An exposed isoleucine, with leucines to one side and an arginine and an aspartate to the other, marked the helical site on this target, a putative transcriptional regulator from Rhodobacterales. Nobody measured binding here: every structure and outcome came from computation.

The target sequence: MTRNSVKSAERVFQILEHFARTREPARLSEVAASLDHPVSSVSALLKCMVDQGYMNFDDRTRRYMPAARIAHLGSWLNFDAYEQTAVLEAMYRLREAANESVVLATPTDIYLEYIDTLHGWEGINIRRGTRRLLVQSGTGWLFLARMDLAQALAIYRRTIELGELRQDEFSETEFLKKLIEHRDMDISFVHARELLRPTAHWGAAMISMIIPTPPGHRGLAMGVHGLAERLETKRARVSDLFHEIAAELEADLAQTAGSAPAATAP

The starting minibinder, 79 residues long: MSRDDSSSDIFEWIAVLLELLFSSDDEDEASDLIDLIFMLLRRLSSSGRSSSSESRIVRALVKLLILLRSAIRARRRRS

Computed backbone of the complex, before any changes:
Amino acid sequence: MTRNSVKSAERVFQILEHFARTREPARLSEVAASLDHPVSSVSALLKCMVDQGYMNFDDRTRRYMPAARIAHLGSWLNFDAYEQTAVLEAMYRLREAANESVVLATPTDIYLEYIDTLHGWEGINIRRGTRRLLVQSGTGWLFLARMDLAQALAIYRRTIELGELRQDEFSETEFLKKLIEHRDMDISFVHARELLRPTAHWGAAMISMIIPTPPGHRGLAMGVHGLAERLETKRARVSDLFHEIAAELEADLAQTAGSAPAATAP
Amino acid sequence: MSRDDSSSDIFEWIAVLLELLFSSDDEDEASDLIDLIFMLLRRLSSSGRSSSSESRIVRALVKLLILLRSAIRARRRRS
């Protein structure tokens, strides 16, 4: 039990996690056994969830199953299977090992968008949905250095044209220098003080890597965010873990490439 | 593309930078572009993956860029 936590709320989440793992209707006794909790306690929670419309109960089979309302509750969220399984698992591993905030980012037009975040105990947190200029971020430089240079220049010039950046703040040649530097590196390590604006805190840094994705999938990068001095001490360990994660993701993708077409939502 | 895509991409990057250099009206920008081209040429040289005709072209380019940079520096000192 966590100290000072709301136990009934924790148990509701544990019930939902049970069904997420099993994906089958279950009897009260099966759910209670899975949670290692008294049947009477779990029964009260399941009945509450039925009353609130989040759980269905089949009188014939005596089995519970989450209601479609659970799926509808999260329907506005992006349900990309790769991002919600393999990538999310990797993010949890990284946060646990690094004890810092972890982010997932994707390039969109002129922006780098943080599409998911896991708060760390010691990290400097970034709110989900936060955007940075692609041309003014270390993670962005990783992406831009891997595309056709003419296309990368076009993104820089479009950023100027849209008024999001002035050339006298960050010149085209300064931009090109960052791309050349990031061209041959797998992992970017950039302090907020190297940028025109911090994401969250001037004392912060980001360690990031582009991760493997299925063919046709949007580009993804994972990052570790926290105080720069602390990240410097963790740099080697975080880098090793990034490479380990990337290798595992690459292997998984290679296995599934021979069995089915890309499974992105329309 | 081959496993040597990074070497091929370096020549494409150098070509783009040369186009920018020859389009530039600003001596400071031209000097910066020359320095960036040298950064790329050093990476190509350290990889050891150029043919003998590519090496000859690269050496000629290096000589021309050194002369151009010297000419720019000489003009800046006079101004």

That isoleucine was target I180, and the binder's second helix surrounded it with L36, M39, L40 and R43, the last also forming a salt bridge with target D184. From the first helix, W13 lay across target A145, L149, L179, I180 and R183, while V16 and L17 met L149 and L176 respectively. Binder D32 hydrogen-bonded to target T173, and binder E29 sat near the like charge of target E172. This design was the first template, the best so far on which each trial was built.

Here's what V16→I/L20→Y/E29→L/L36→V did to the binder: it sharply lowered predicted affinity. The variant could not be placed reliably, so there were no new contacts to read. Binder L36 had spanned target T173, L176, K177 and I180, and a shorter valine, less comfortable in a helix, may have covered that stretch poorly, though any of the changes could have contributed.

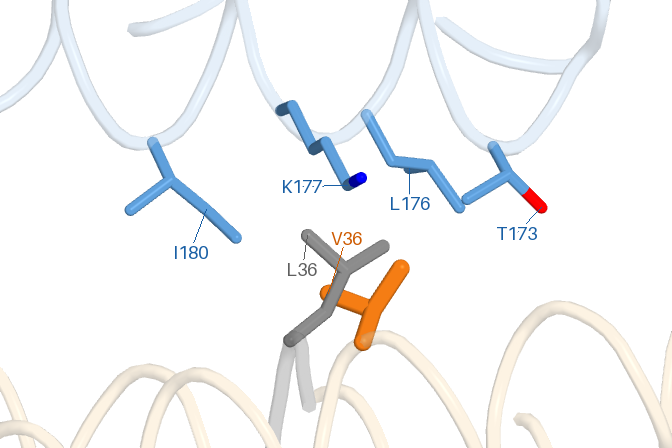
L36→V near target T173, L176, K177 and I180, with the old side chain gray, the new one orange and target residues blue. Each close-up shows one of several predicted models, with close polar atoms joined by dashes; only those that persist from model to model count as bonds in the text.

Against the target, L17→I/E29→F/M39→R/R43→Y made for a much worse binder in the prediction. Again no dependable complex emerged. Tyrosine could not reproduce the salt bridge from binder R43 to target D184, and arginine put a charge where M39 had touched the hydrophobic I180. Both were plausible costs, but neither was tested alone.

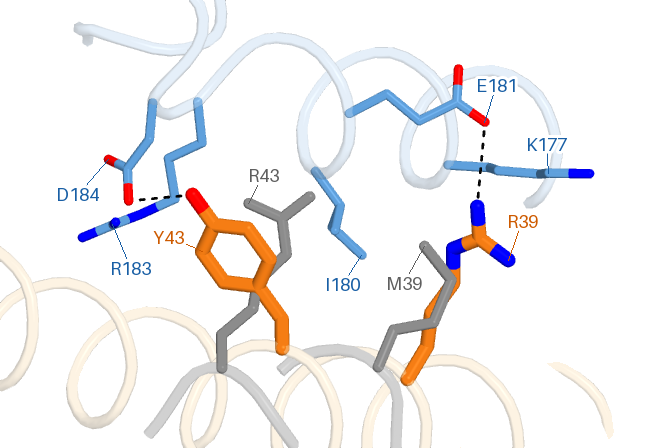
R43→Y and M39→R with target K177, I180, E181, R183 and D184.

Following L20→M/D32→G/L36→I/L40→R, the binder was predicted to bind far more weakly. Its position on the target was uncertain. Glycine removed the side chain that had hydrogen-bonded to target T173 and may have loosened the second helix, while arginine replaced a leucine that had rested against I180.

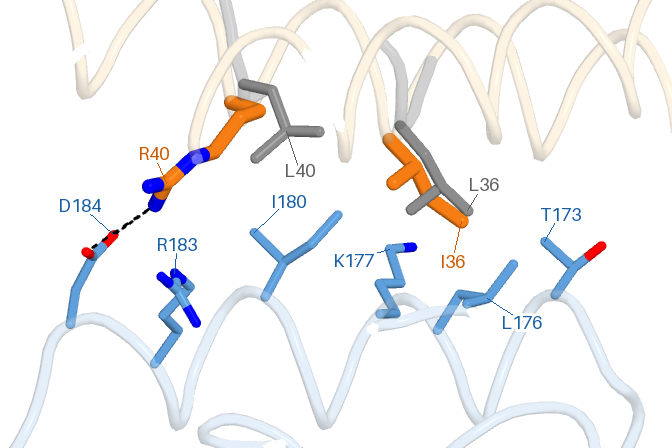
L36→I and L40→R with target T173, L176, K177, I180, R183 and D184.

The binder with W13→Y/V16→R was a stronger predicted hit than the template. Tyrosine kept target L149, L179 and I180, gave up A145 and R183, and picked up L176. Where valine had met L149, arginine lay along L153 and formed a salt bridge with target E172, despite the nearby positive charge of R157.

The whole binder shifted too. Its L20 settled against E172, and its E29 escaped that residue's repulsion to hydrogen-bond with T173, while I10 lost R183 and D32 drew back from T173. The new charge pairing and the reseating probably both mattered, although the two changes could not be separated. This variant became the template.

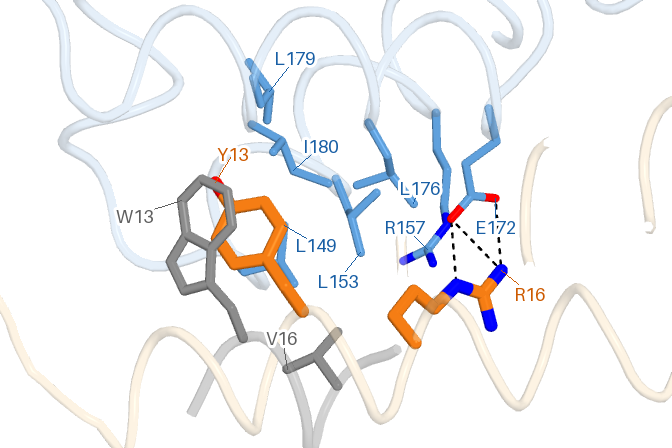
W13→Y and V16→R with target L149, L153, R157, E172, L176, L179 and I180.

With R16→L/E29→N, computed affinity fell steeply. Leucine found hydrophobic partners in target L149, L153 and L176, but the salt bridge to E172 was gone. Asparagine kept the hydrogen bond to T173 without nestling against it as glutamate had. Elsewhere, binder Y13 lost L176 and binder E12 approached the like-charged target D148. The added hydrophobic contact apparently could not make up for these losses.

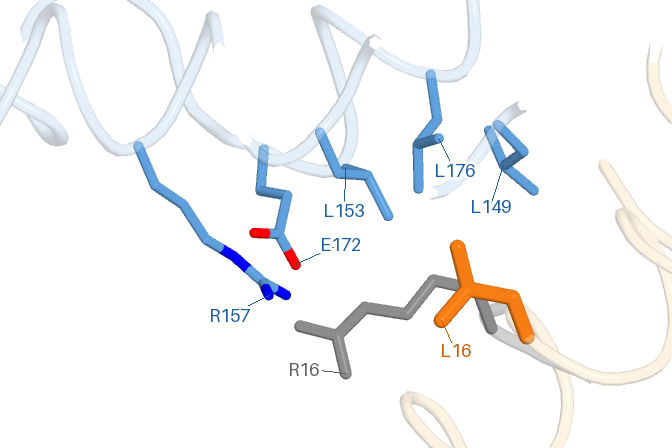
R16→L with target L149, L153, R157, E172 and L176.

R3→Q/L33→Y made for a far worse modelled binder. Position 3 had no lasting contact before or after. Tyrosine at 33 stayed against target T173 and added a hydrogen bond to it, but binder E29 lost its hold on that threonine and L36 left I180. The larger ring seemed to gain its bond at its neighbours' expense.

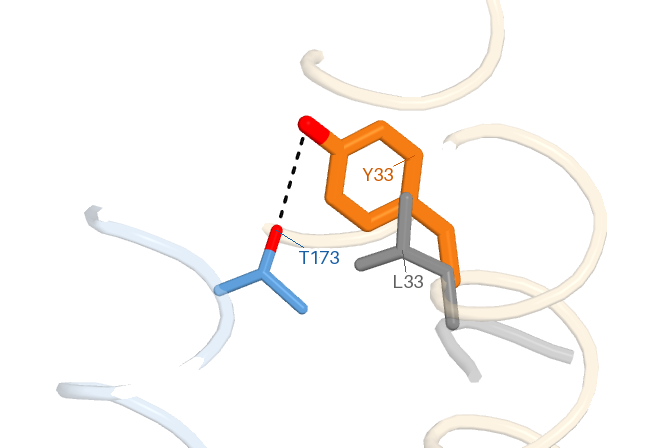
L33→Y beside target T173.

Following L20→M/L36→K/L40→K/R43→D, the binder was expected to hold the target much more weakly. No trustworthy arrangement was found, but the chemistry suggested reasons. Lysines replaced both leucines covering target I180, one of them next to the positive K177, and aspartate put a negative charge where arginine had paired with D184.

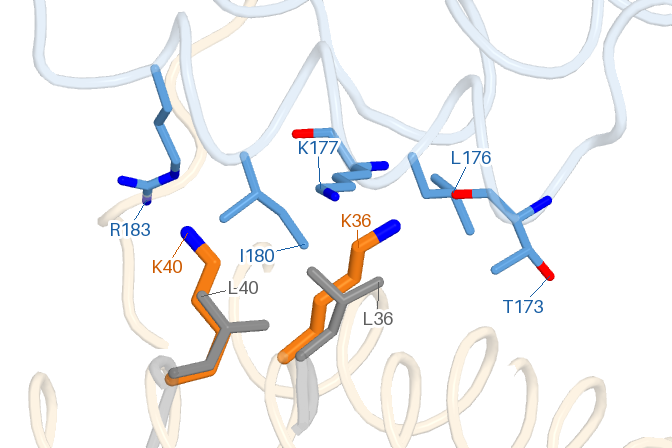
L36→K and L40→K, laid onto the template's pose, with target T173, L176, K177, I180 and R183.

The binder with R16→E/E29→I/L36→N/R43→K was a far weaker predicted hit than the template. It too lacked a reliable placement. Glutamate reversed the charge that had complemented target E172, isoleucine could not offer the side-chain hydrogen bond to T173, and asparagine made a contact with I180 polar. Lysine at least preserved the charge facing D184.

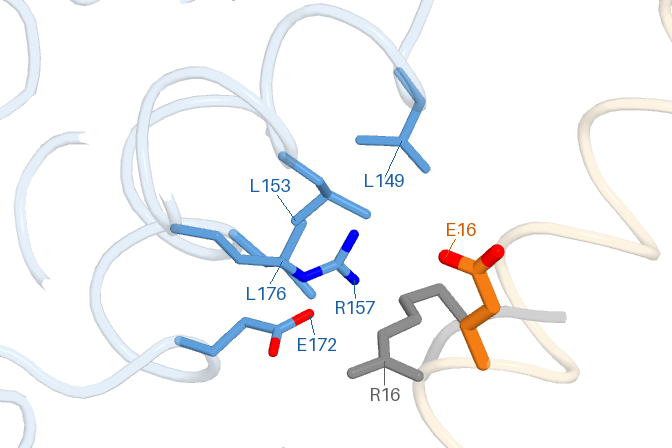
R16→E, laid onto the template's pose, with target L149, L153, R157, E172 and L176.

Here's what R3→W/D9→E/Y13→V/L33→S did: it cut predicted affinity heavily. Valine still reached target L149 and I180 but lost L176 and L179, which suggested that this patch needed a larger side chain. Glutamate at 9 kept the aspartate's salt bridge to R183 while coming near the negative target D148. Serine traded leucine's nonpolar contact with T173 for a hydrogen bond, and the new tryptophan only grazed R183.

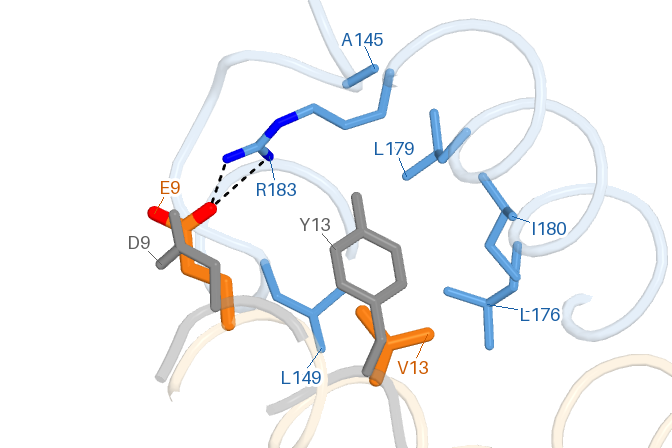
Y13→V and D9→E with target A145, L149, L176, L179, I180 and R183.

Against the target, R3→K/E29→I/D32→E/L40→Y gave a much poorer binder by prediction. The complex could not be modelled with any certainty. Binder R3 and D32 had contributed little direct contact, so the likelier causes were the loss of E29's hydrogen bond to target T173 and a bulky tyrosine where leucine had fitted against I180.

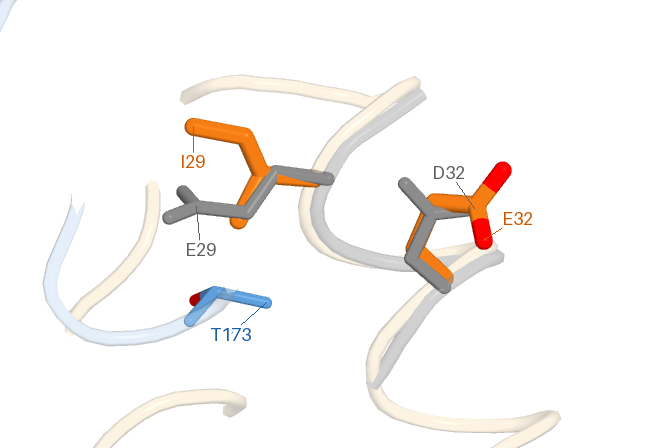
E29→I and D32→E, laid onto the template's pose, near target T173.

Following S6→D/R43→K/S55→R/L65→M, the binder was predicted to bind more strongly. Serine had only brushed target R183, whereas aspartate made a salt bridge to it, along with a hydrogen bond involving the backbone. Lysine maintained the pairing with D184. Positions 55 and 65, on the third helix, had no persistent target contact in either form. The new link to R183 was the most visible explanation, though no variant isolated it. All four changes passed into the new template.

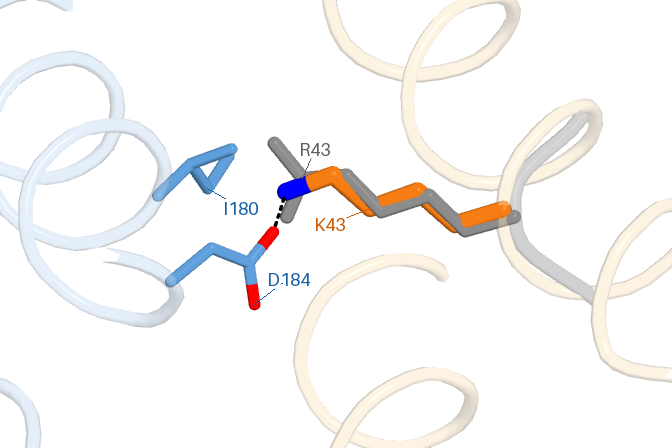
R43→K with target I180 and D184.

The binder with R16→Q/L17→V was a weaker predicted hit than the template. Glutamine kept target L153 and added L176, but offered E172 a neutral hydrogen bond in place of the salt bridge. Valine scarcely reached L176, which leucine had contacted well. Binder M39 regained contact with I180, apparently too little to offset the lost charge and the shorter side chain.

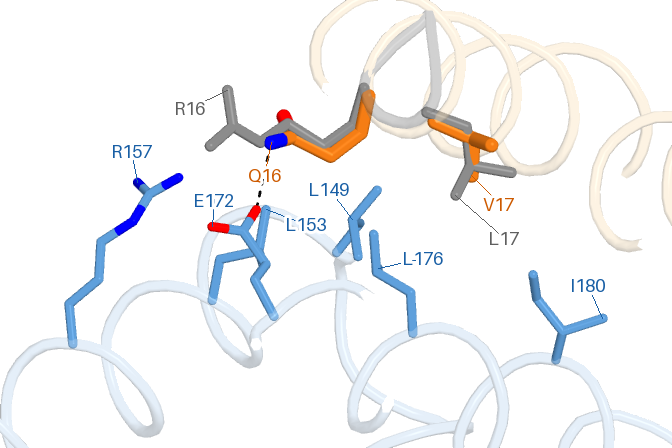
R16→Q and L17→V with target L149, L153, R157, E172, L176 and I180.

D9→E/A60→E left predicted affinity about where it was. In this template binder D9 only skimmed target R183, and the longer glutamate formed a salt bridge with it. Position 60 stayed off the interface. With D6 already paired to R183, another acid may have had little to add, and the template was retained.

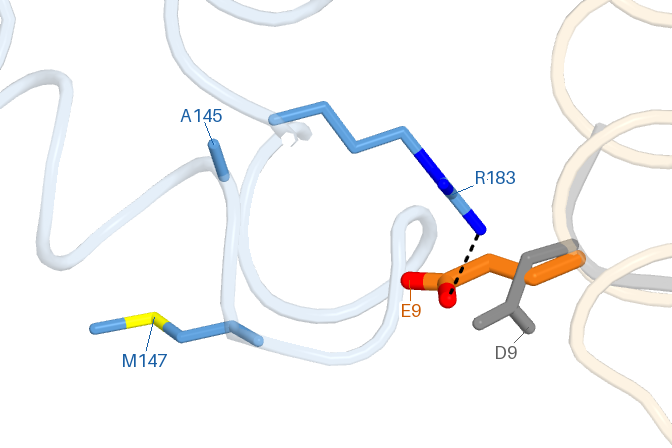
D9→E with target A145, M147 and R183.

Against the target, E29→Q/L40→W made for a far worse binder in the model. Glutamine lost the hydrogen bond to target T173 and hardly reached it. Tryptophan kept I180 and extended to R183, so the contacts alone showed no penalty there, although its bulk may have been awkward. Neither change was kept.

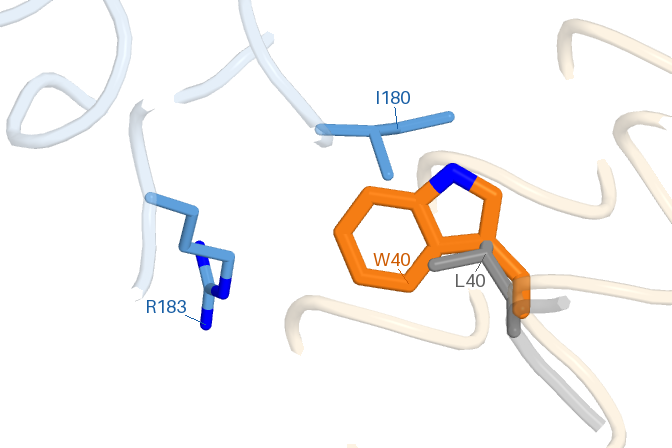
L40→W with target I180 and R183.

The best design overall was therefore the one carrying S6→D/W13→Y/V16→R/R43→K/S55→R/L65→M. It was predicted to bind better than the start, with a confidently modelled interface in which binder Y13 also touched target R183.

The final sequence: MSRDDDSSDIFEYIARLLELLFSSDDEDEASDLIDLIFMLLRKLSSSGRSSSSERRIVRALVKLMILLRSAIRARRRRS

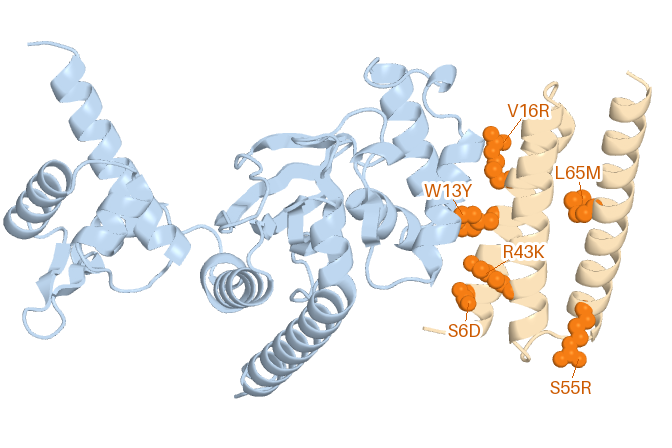
The whole final complex, with the target pale blue, the binder pale orange and side chains that differ from the start as orange spheres.

Taken together, the predictions favored a hydrophobic centre with matched charges around it. On the binder, that meant tyrosine at 13 across target L149, L176, L179 and I180, leucine at 17 against L176, and leucines at 36 and 40 over I180. At the edges they favored arginine at 16 for target E172, with L20 alongside, an acid at 6 for R183, and lysine or arginine at 43 for D184. Target T173 was best served by glutamate at 29 with leucine at 33.

Because changes always came in groups, each of these preferences remained an inference. The predictions argued against shrinking 13 or 17, putting charges or large rings among the leucines over I180, crowding T173, and removing or reversing the positive charges facing E172 and D184.